The target was a DNA alkylation repair protein from Anoxynatronum.

Target sequence: MGKKILRCTIVPAEISLPSDILEIADILLMDQDDLVRKGYGWMLKAASEAHQQEIHDYVMKRKTEMPRTSLRYAIEKMPKELKAAAMEK

Starting binder sequence: DDDDDDNEEVREAKKIVKKLKKRIKKKMKKKDDTDESKKRLDKLIKNIELILKEQLIEELRERRRDRDD

Predicted complex (target, then binder):
């Protein structure tokens, strides 16, 4: 069963999206809709595969405002140390 | 190989992407409606489609493989 996940993951994240992804998250940060929260959280997660430090820094800056749903998605693939820091109040 | 079984995951990903795009358009138009702002909006919309749609679909497919196709 062939999959092209590695190539797709690398190419989309390489389009130098950290600033664009972060702007999207800022715009949607306080949205109440569950789908919106899931969506930008997943977008942060996708970006973190190639730009982990930049996404983590963003999450740390916004963690008191960011809904827990979005935060959990954003850090899902990060190492335990980074997750613990982000979940800390 | 069952291509059609992936349709519900793709539909859910499309729904999320569609709602993000709609919400960003609404919030950005309300805040700033210049030509430069519209160019930025288009860029953000394209990035949402490119990254989120592909990543969501692949993640849903991976969860499916783990569940014993």
């Amino acid at each position: 069963m062939g999959k092209k996940i590695l190539r797709c993951t690398i190419v989309p994240a390489e389009i130098s999206l950290p600033s664009d992804i972060l702007e999207i998250a800022d715009i949607l940060l306080m949205d109440q809709d569950d789908l919106v929260r899931k969506g930008y959280g997943w977008m942060l997660k996708a970006a973190s595969e190639a730009h982990q430090q930049e996404i983590h820094d963003y999450v740390m800056k916004r963690k008191t405002e960011m809904p827990r749903t979005s935060l959990r998605y954003a850090i899902e693939k990060m190492p335990k140390e980074l997750k613990a820091a982000a979940m800390e109040k | 190989d069952d291509d059609d079984d992936d349709n519900e995951e793709v539909r859910e990903a499309k729904k999320i992407v569609k709602k993000l795009k709609k919400r960003i358009k609404k919030k950005m138009k309300k805040k700033d409606d210049t030509d430069e702002s519209k160019k930025r909006l288009d860029k953000l919309i394209k990035n949402i489609e490119l990254i989120l749609k592909e990543q969501l679909i692949e993640e849903l497919r991976e969860r499916r493989r783990d569940r014993d196709d």

All structures and outcomes described here were computed, and none was checked by experiment.

## Design 1

Mutating the binder's isoleucine 16 to valine, lysine 43 to tyrosine and leucine 52 to valine was predicted to make little difference. Position 16, in the first helix, moved from the target's Trp42 to its Leu35. In the second helix, the smaller Val52 kept the target's Trp42 but no longer reached its Met43, while Tyr43 only grazed its Asp20, as the lysine had. The starting sequence remained the working design.

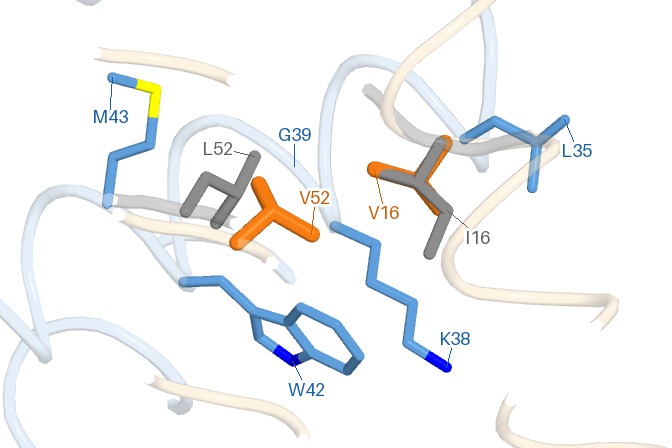
Isoleucine 16 to valine and leucine 52 to valine near the target's Leu35, Trp42 and Met43, with old side chains gray, new ones orange and target residues blue. Here and below, any dashes link polar atoms that lie close in one sampled model; the discussion ignores those that don't recur across predictions.

## Design 2

The predicted effect of aspartate 1 to tryptophan with lysine 43 to arginine was, in a word, neutral. Binder position 1 lay in a loop and had no lasting target contact in either form, and position 43 gave up only a marginal approach to the target's Asp20. Neither mutation was kept.

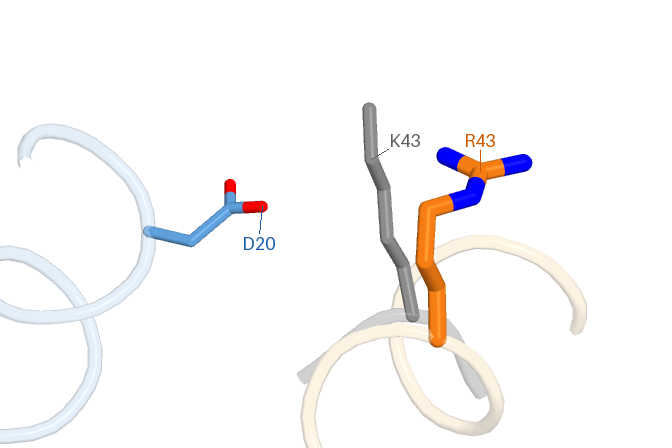
Lysine 43 to arginine, with the target's Asp20.

## Design 3

Isoleucine 24 to leucine and glutamate 58 to arginine rendered the modelled binder far stickier toward the target. Binder position 24 shifted from the target's Ile24 and Leu28 to its Ile27. Position 58 made no stable contact before or after, but the binder's nearby Gln55 and Glu59 settled against the target's Trp42, with Glu59 also hydrogen-bonding to it. The helices may have seated better, although neither mutation could be credited alone. Both entered the working design.

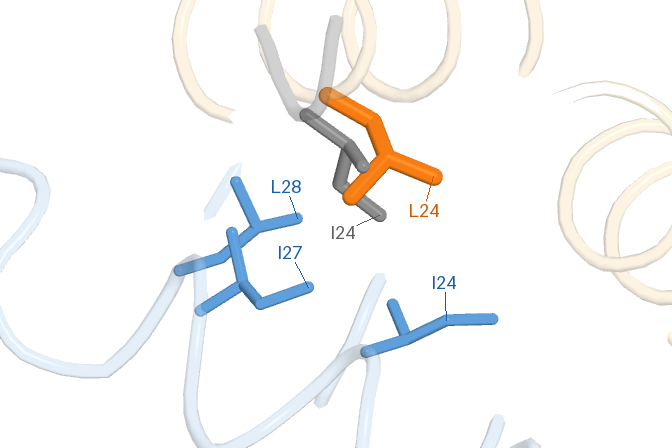
Isoleucine 24 to leucine, with the target's Ile24, Ile27 and Leu28.

## Design 4

For methionine 28 to isoleucine with leucine 44 to phenylalanine, predicted binding was lower. Binder position 28 still met the target's Ile27, and Phe44 added that residue to the leucine's contacts with Asp20, Glu23 and Ile24. However, the binder's Ile48 lost the target's Ile24, suggesting that the bulky ring may have disturbed neighbouring packing. The pair was discarded.

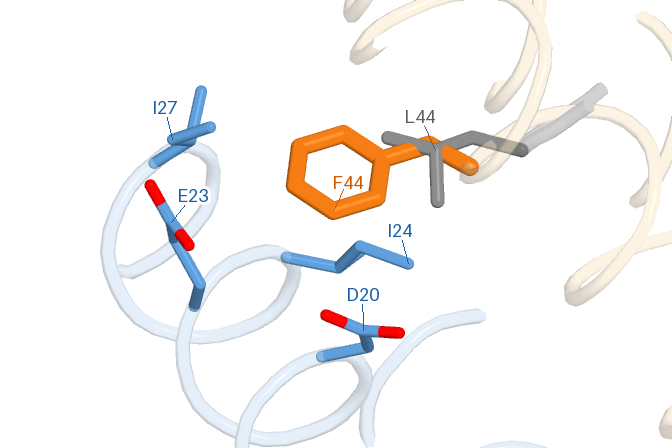
Leucine 44 to phenylalanine, with the target's Asp20, Glu23, Ile24 and Ile27.

## Design 5

Glutamate 12 to aspartate, lysine 43 to arginine, asparagine 47 to glutamine and leucine 56 to glycine together gave a probable loss in predicted affinity. Binder positions 12 and 43 kept their salt bridges to the target's Lys38 and Asp20, respectively, while position 47 rested against Asp20 without its former hydrogen bond. Gly56, lacking a side chain, no longer covered the target's Trp42, and the binder's Glu59 also left that ring. Uncovering it was a plausible cause, and the working design stood.

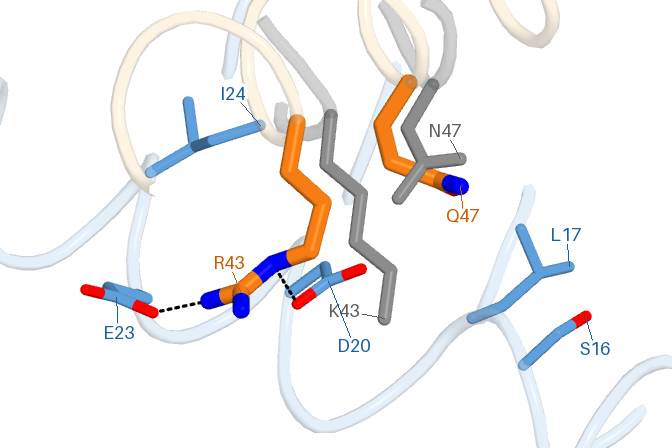
Asparagine 47 to glutamine and lysine 43 to arginine around the target's Asp20, Glu23 and Ile24.

## Design 6

With isoleucine 16 to valine, lysine 43 to tyrosine, isoleucine 51 to leucine and leucine 56 to glutamine, the binder was expected to hold the target more loosely. Val16 gained packing against the target's Leu35, Lys38 and Trp42, and Leu51 reached its Ala46 as well as Ile21. Tyr43, however, replaced a salt bridge to the target's Asp20 with a hydrogen bond, and polar Gln56 lost Trp42. This again suggested a preference for a hydrophobic side chain at binder position 56. None was retained.

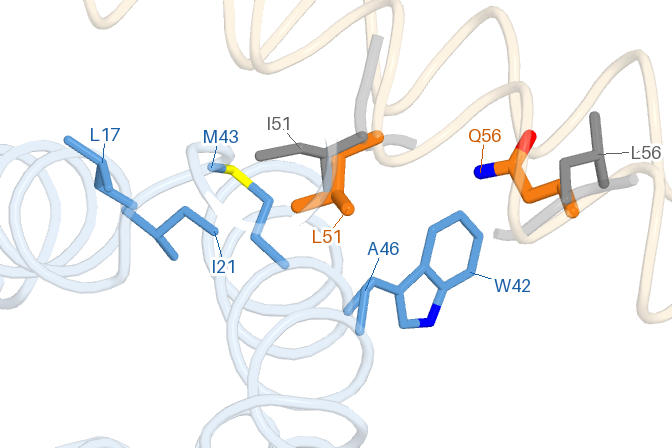
Isoleucine 51 to leucine and leucine 56 to glutamine near the target's Ile21, Trp42 and Ala46.

## Design 7

Arginine 23 to glycine with glutamate 59 to tyrosine was predicted to be a setback. The binder's Arg23 had lain across the target's Leu28 and Val36 and paired with its Asp31, whereas glycine only brushed Leu28. Tyr59 lost the glutamate's contacts with the target's Trp42 and its salt bridge to Lys45. Either loss could have explained the result, and both mutations were dropped.

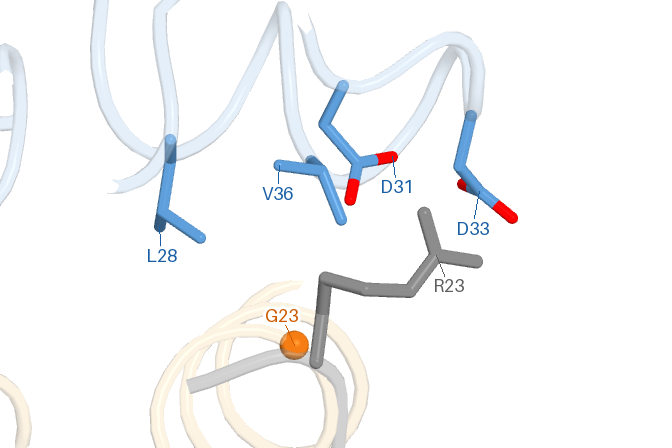
Arginine 23 to glycine, with the target's Leu28, Asp31, Asp33 and Val36.

## Design 8

The computed verdict on lysine 15 to glutamate, arginine 40 to lysine, lysine 53 to alanine and glutamate 54 to phenylalanine was unfavorable. Binder position 15 remained at the fringe of the target's Leu35, Lys40 preserved the salt bridge to its Glu23, and position 53 stayed out of contact. Phe54 newly reached the target's Ile10, while the binder's Ala13 and Glu59 left Trp42. The contacts at the mutated sites did not explain the decline, and the set was rejected.

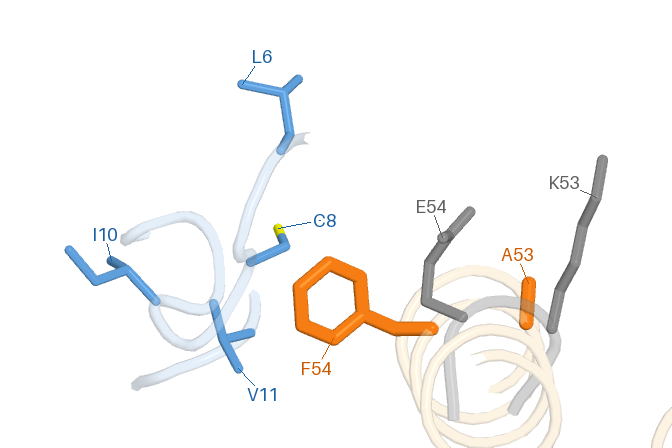
Glutamate 54 to phenylalanine and lysine 53 to alanine, with the target's Leu6, Cys8, Ile10 and Val11.

## Design 9

Glutamate 54 to isoleucine and arginine 61 to glutamate left the modelled binder about as sticky as before. Neither position, both in the binder's second helix, engaged the target consistently before or after, and contacts elsewhere showed a mixture of gains and losses. The working design was unchanged.

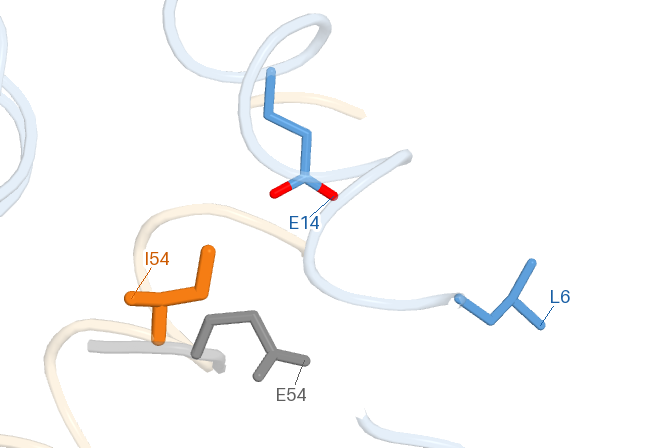
Glutamate 54 to isoleucine, with the target's Leu6 and Glu14.

## Design 10

For methionine 28 to leucine, lysine 43 to arginine and glutamate 54 to isoleucine, predicted binding held steady. Leu28 of the binder preserved the hydrophobic contact with the target's Ile27, and Arg43 the salt bridge to its Asp20. Ile54 reached the target's Ile10 without evident benefit. These mutations were not carried forward.

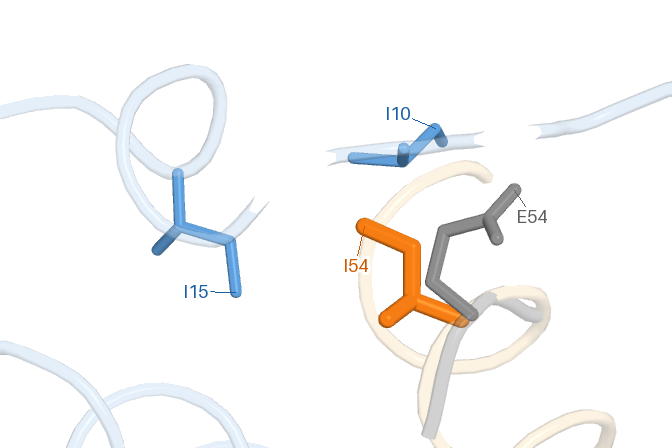
Glutamate 54 to isoleucine near the target's Ile10 and Ile15, with the old binder superimposed on the new pose.

## Design 11

Aspartate 2 to leucine, arginine 11 to glycine, isoleucine 45 to glutamine and glutamate 54 to isoleucine amounted to a probable gain in predicted affinity. Of these binder residues, only Ile54 touched the target, at Val11 in a loop. The binder's Glu9, Glu12 and Ile16 also gained packing against the target's Trp42, Lys38 and Leu35, respectively. Because Ile54 and those same gains had appeared in design 10 without benefit, the contacts left the improvement unexplained. All four mutations joined the working design.

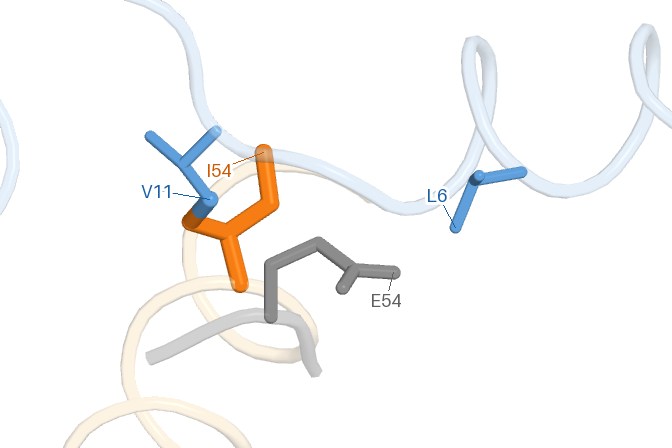
Glutamate 54 to isoleucine, with the target's Leu6 and Val11.

## Design 12

With leucine 20 to valine, arginine 23 to methionine and glutamate 59 to tryptophan, the binder was predicted to bind far more loosely. The shorter Val20 kept the target's Gly39 but lost its Val36. Met23 lay against the target's Leu28 and Val36 but could not pair with Asp31, which the binder's Lys27 took up instead. Trp59 lost the target's Trp42 and Lys45. Reduced packing and the removal of charged partners probably combined, and the mutations were discarded.

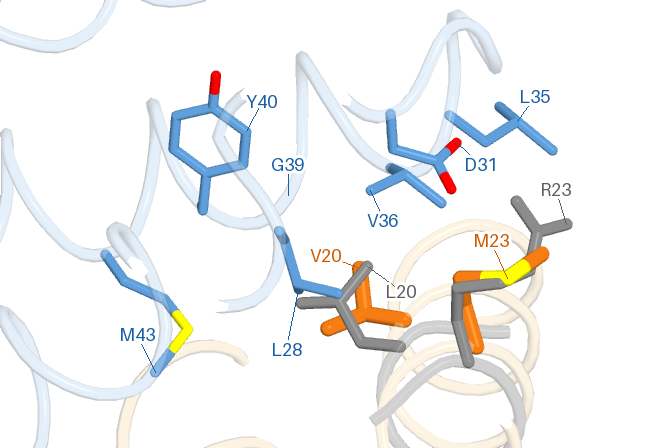
Leucine 20 to valine and arginine 23 to methionine near the target's Leu28, Asp31, Val36 and Gly39.

## Design 13

Lysine 43 to glutamine, isoleucine 48 to leucine, arginine 58 to tyrosine and glutamate 59 to glutamine were together a likely step backward in the prediction. The uncharged Gln43 and Gln59 forfeited salt bridges to the target's Asp20 and Lys45, although Gln59 hydrogen-bonded to its Trp42. Leu48 lost the target's Met43. In the working design, Arg58 had come to hydrogen-bond to the target's Ala46 backbone and lie against its Glu49, whereas Tyr58 met Ile10 instead. No single loss could be blamed, and none of the mutations was kept.

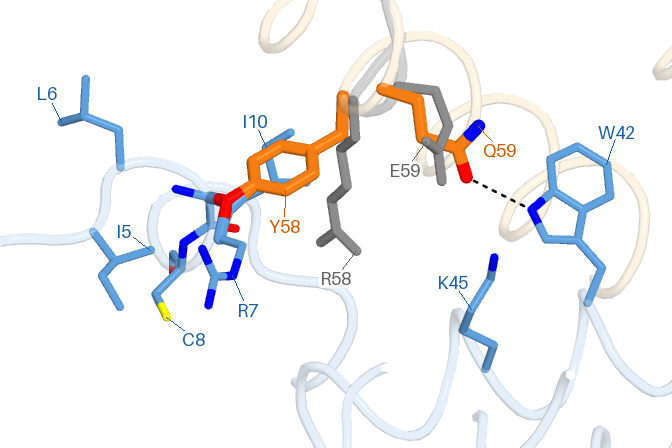
Arginine 58 to tyrosine and glutamate 59 to glutamine near the target's Ile10, Trp42 and Lys45, with the old binder superimposed on the new pose.

## Design 14

The predicted outcome of glutamate 12 to alanine, lysine 19 to glycine, leucine 44 to isoleucine and arginine 58 to lysine was far worse. The complex could not be modelled reliably, so the new contacts were unknown. The binder's Glu12 and Lys19 had formed salt bridges with the target's Lys38 and Asp33, and both had covered its Leu35. Truncating them may have unseated the first helix, although disturbing Leu44 at the target's Ile24 or Arg58 at its Ala46 could also have contributed. The working design stood.

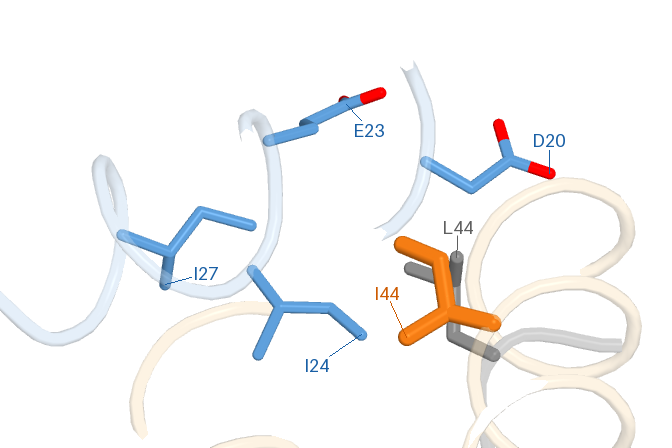
Leucine 44 to isoleucine, with the target's Asp20, Glu23, Ile24 and Ile27.

## Design 15

Isoleucine 16 to glutamine and glutamate 59 to tyrosine made the modelled binder far less sticky. Polar Gln16 met the target's Gly39 in place of its Leu35 and Lys38, and Tyr59 again lost its Trp42 and Lys45. Giving up hydrophobic packing on one binder helix and a salt bridge on the other probably weakened both. The pair was rejected.

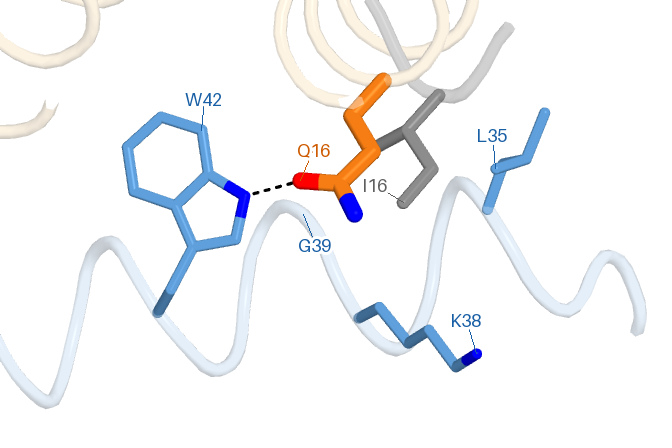
Isoleucine 16 to glutamine, with the target's Leu35, Lys38, Gly39 and Trp42.

## Design 16

For asparagine 47 to threonine, leucine 52 to isoleucine and arginine 61 to glutamate, predicted binding was higher. Thr47 exchanged a hydrogen bond to the target's Asp20 for packing against its Ile24, a surface that plausibly suited threonine's methyl group. Ile52 retained the target's Gly39, Trp42 and Met43, Glu61 remained out of contact, and the binder's Ile54 reached the target's Pro12. The individual contributions were not separated, and all three mutations were kept.

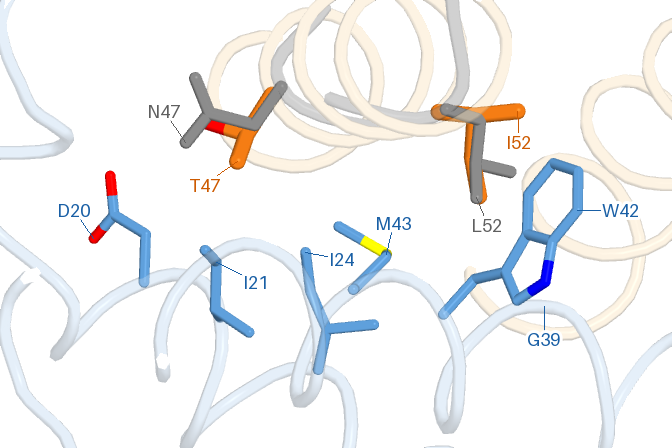
Leucine 52 to isoleucine and asparagine 47 to threonine near the target's Asp20, Ile24, Trp42 and Met43.

## What the predictions favored

Design 16 was the best overall, combining its own mutations with those of designs 3 and 11. Its interface was modelled with confidence, and it was predicted to bind far better than the starting binder.

Final binder sequence: DLDDDDNEEVGEAKKIVKKLKKRLKKKMKKKDDTDESKKRLDKLQKTIELIIKIQLIRELEERRRDRDD

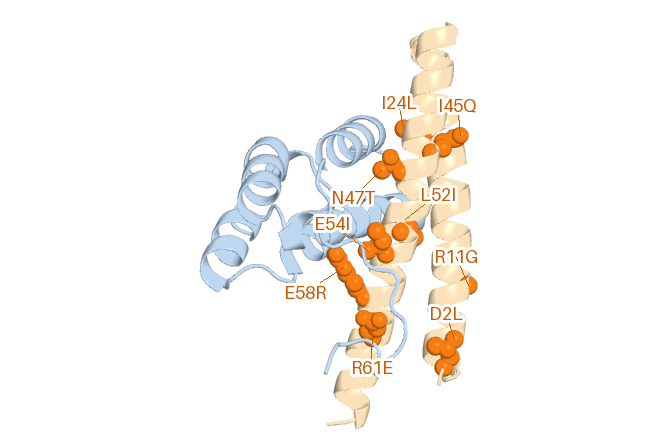
The whole final complex, with the target pale blue, the binder pale orange and side chains that differ from the start as orange spheres.

The predictions favored medium-sized hydrophobic side chains over the target's helices. The binder's Ile16 and Leu20 covered the target's Leu35 and Val36, and its Leu24 and Met28 met Ile27. The binder's Leu44, Thr47 and Ile48 gathered around the target's Ile24, while its Ile51, Ile52 and Leu56 covered the surface formed by Ile21, Trp42 and Met43.

Around this core, the predictions favored complementary charges. Basic residues at binder positions 19 and 23 faced the target's Asp31 and Asp33, and those at 40 and 43 faced its Asp20 and Glu23. Glutamates at binder positions 9 and 12 paired with the target's Lys38, and those at 59 and 62 with its Lys45 and Lys77. The binder's Gln55 and Arg58 hydrogen-bonded to the backbone of the target's Ala46.

Since mutations always came in groups, the cautions were inferences. Every design that replaced the binder's Arg23, Leu44, Leu56, Arg58 or Glu59 was predicted to bind less well. The predictions therefore argued against removing charged partners at the rim, placing aromatic rings at binder position 44 or 59, or putting glycine or glutamine where an aliphatic side chain covered the target's Leu35 or Trp42.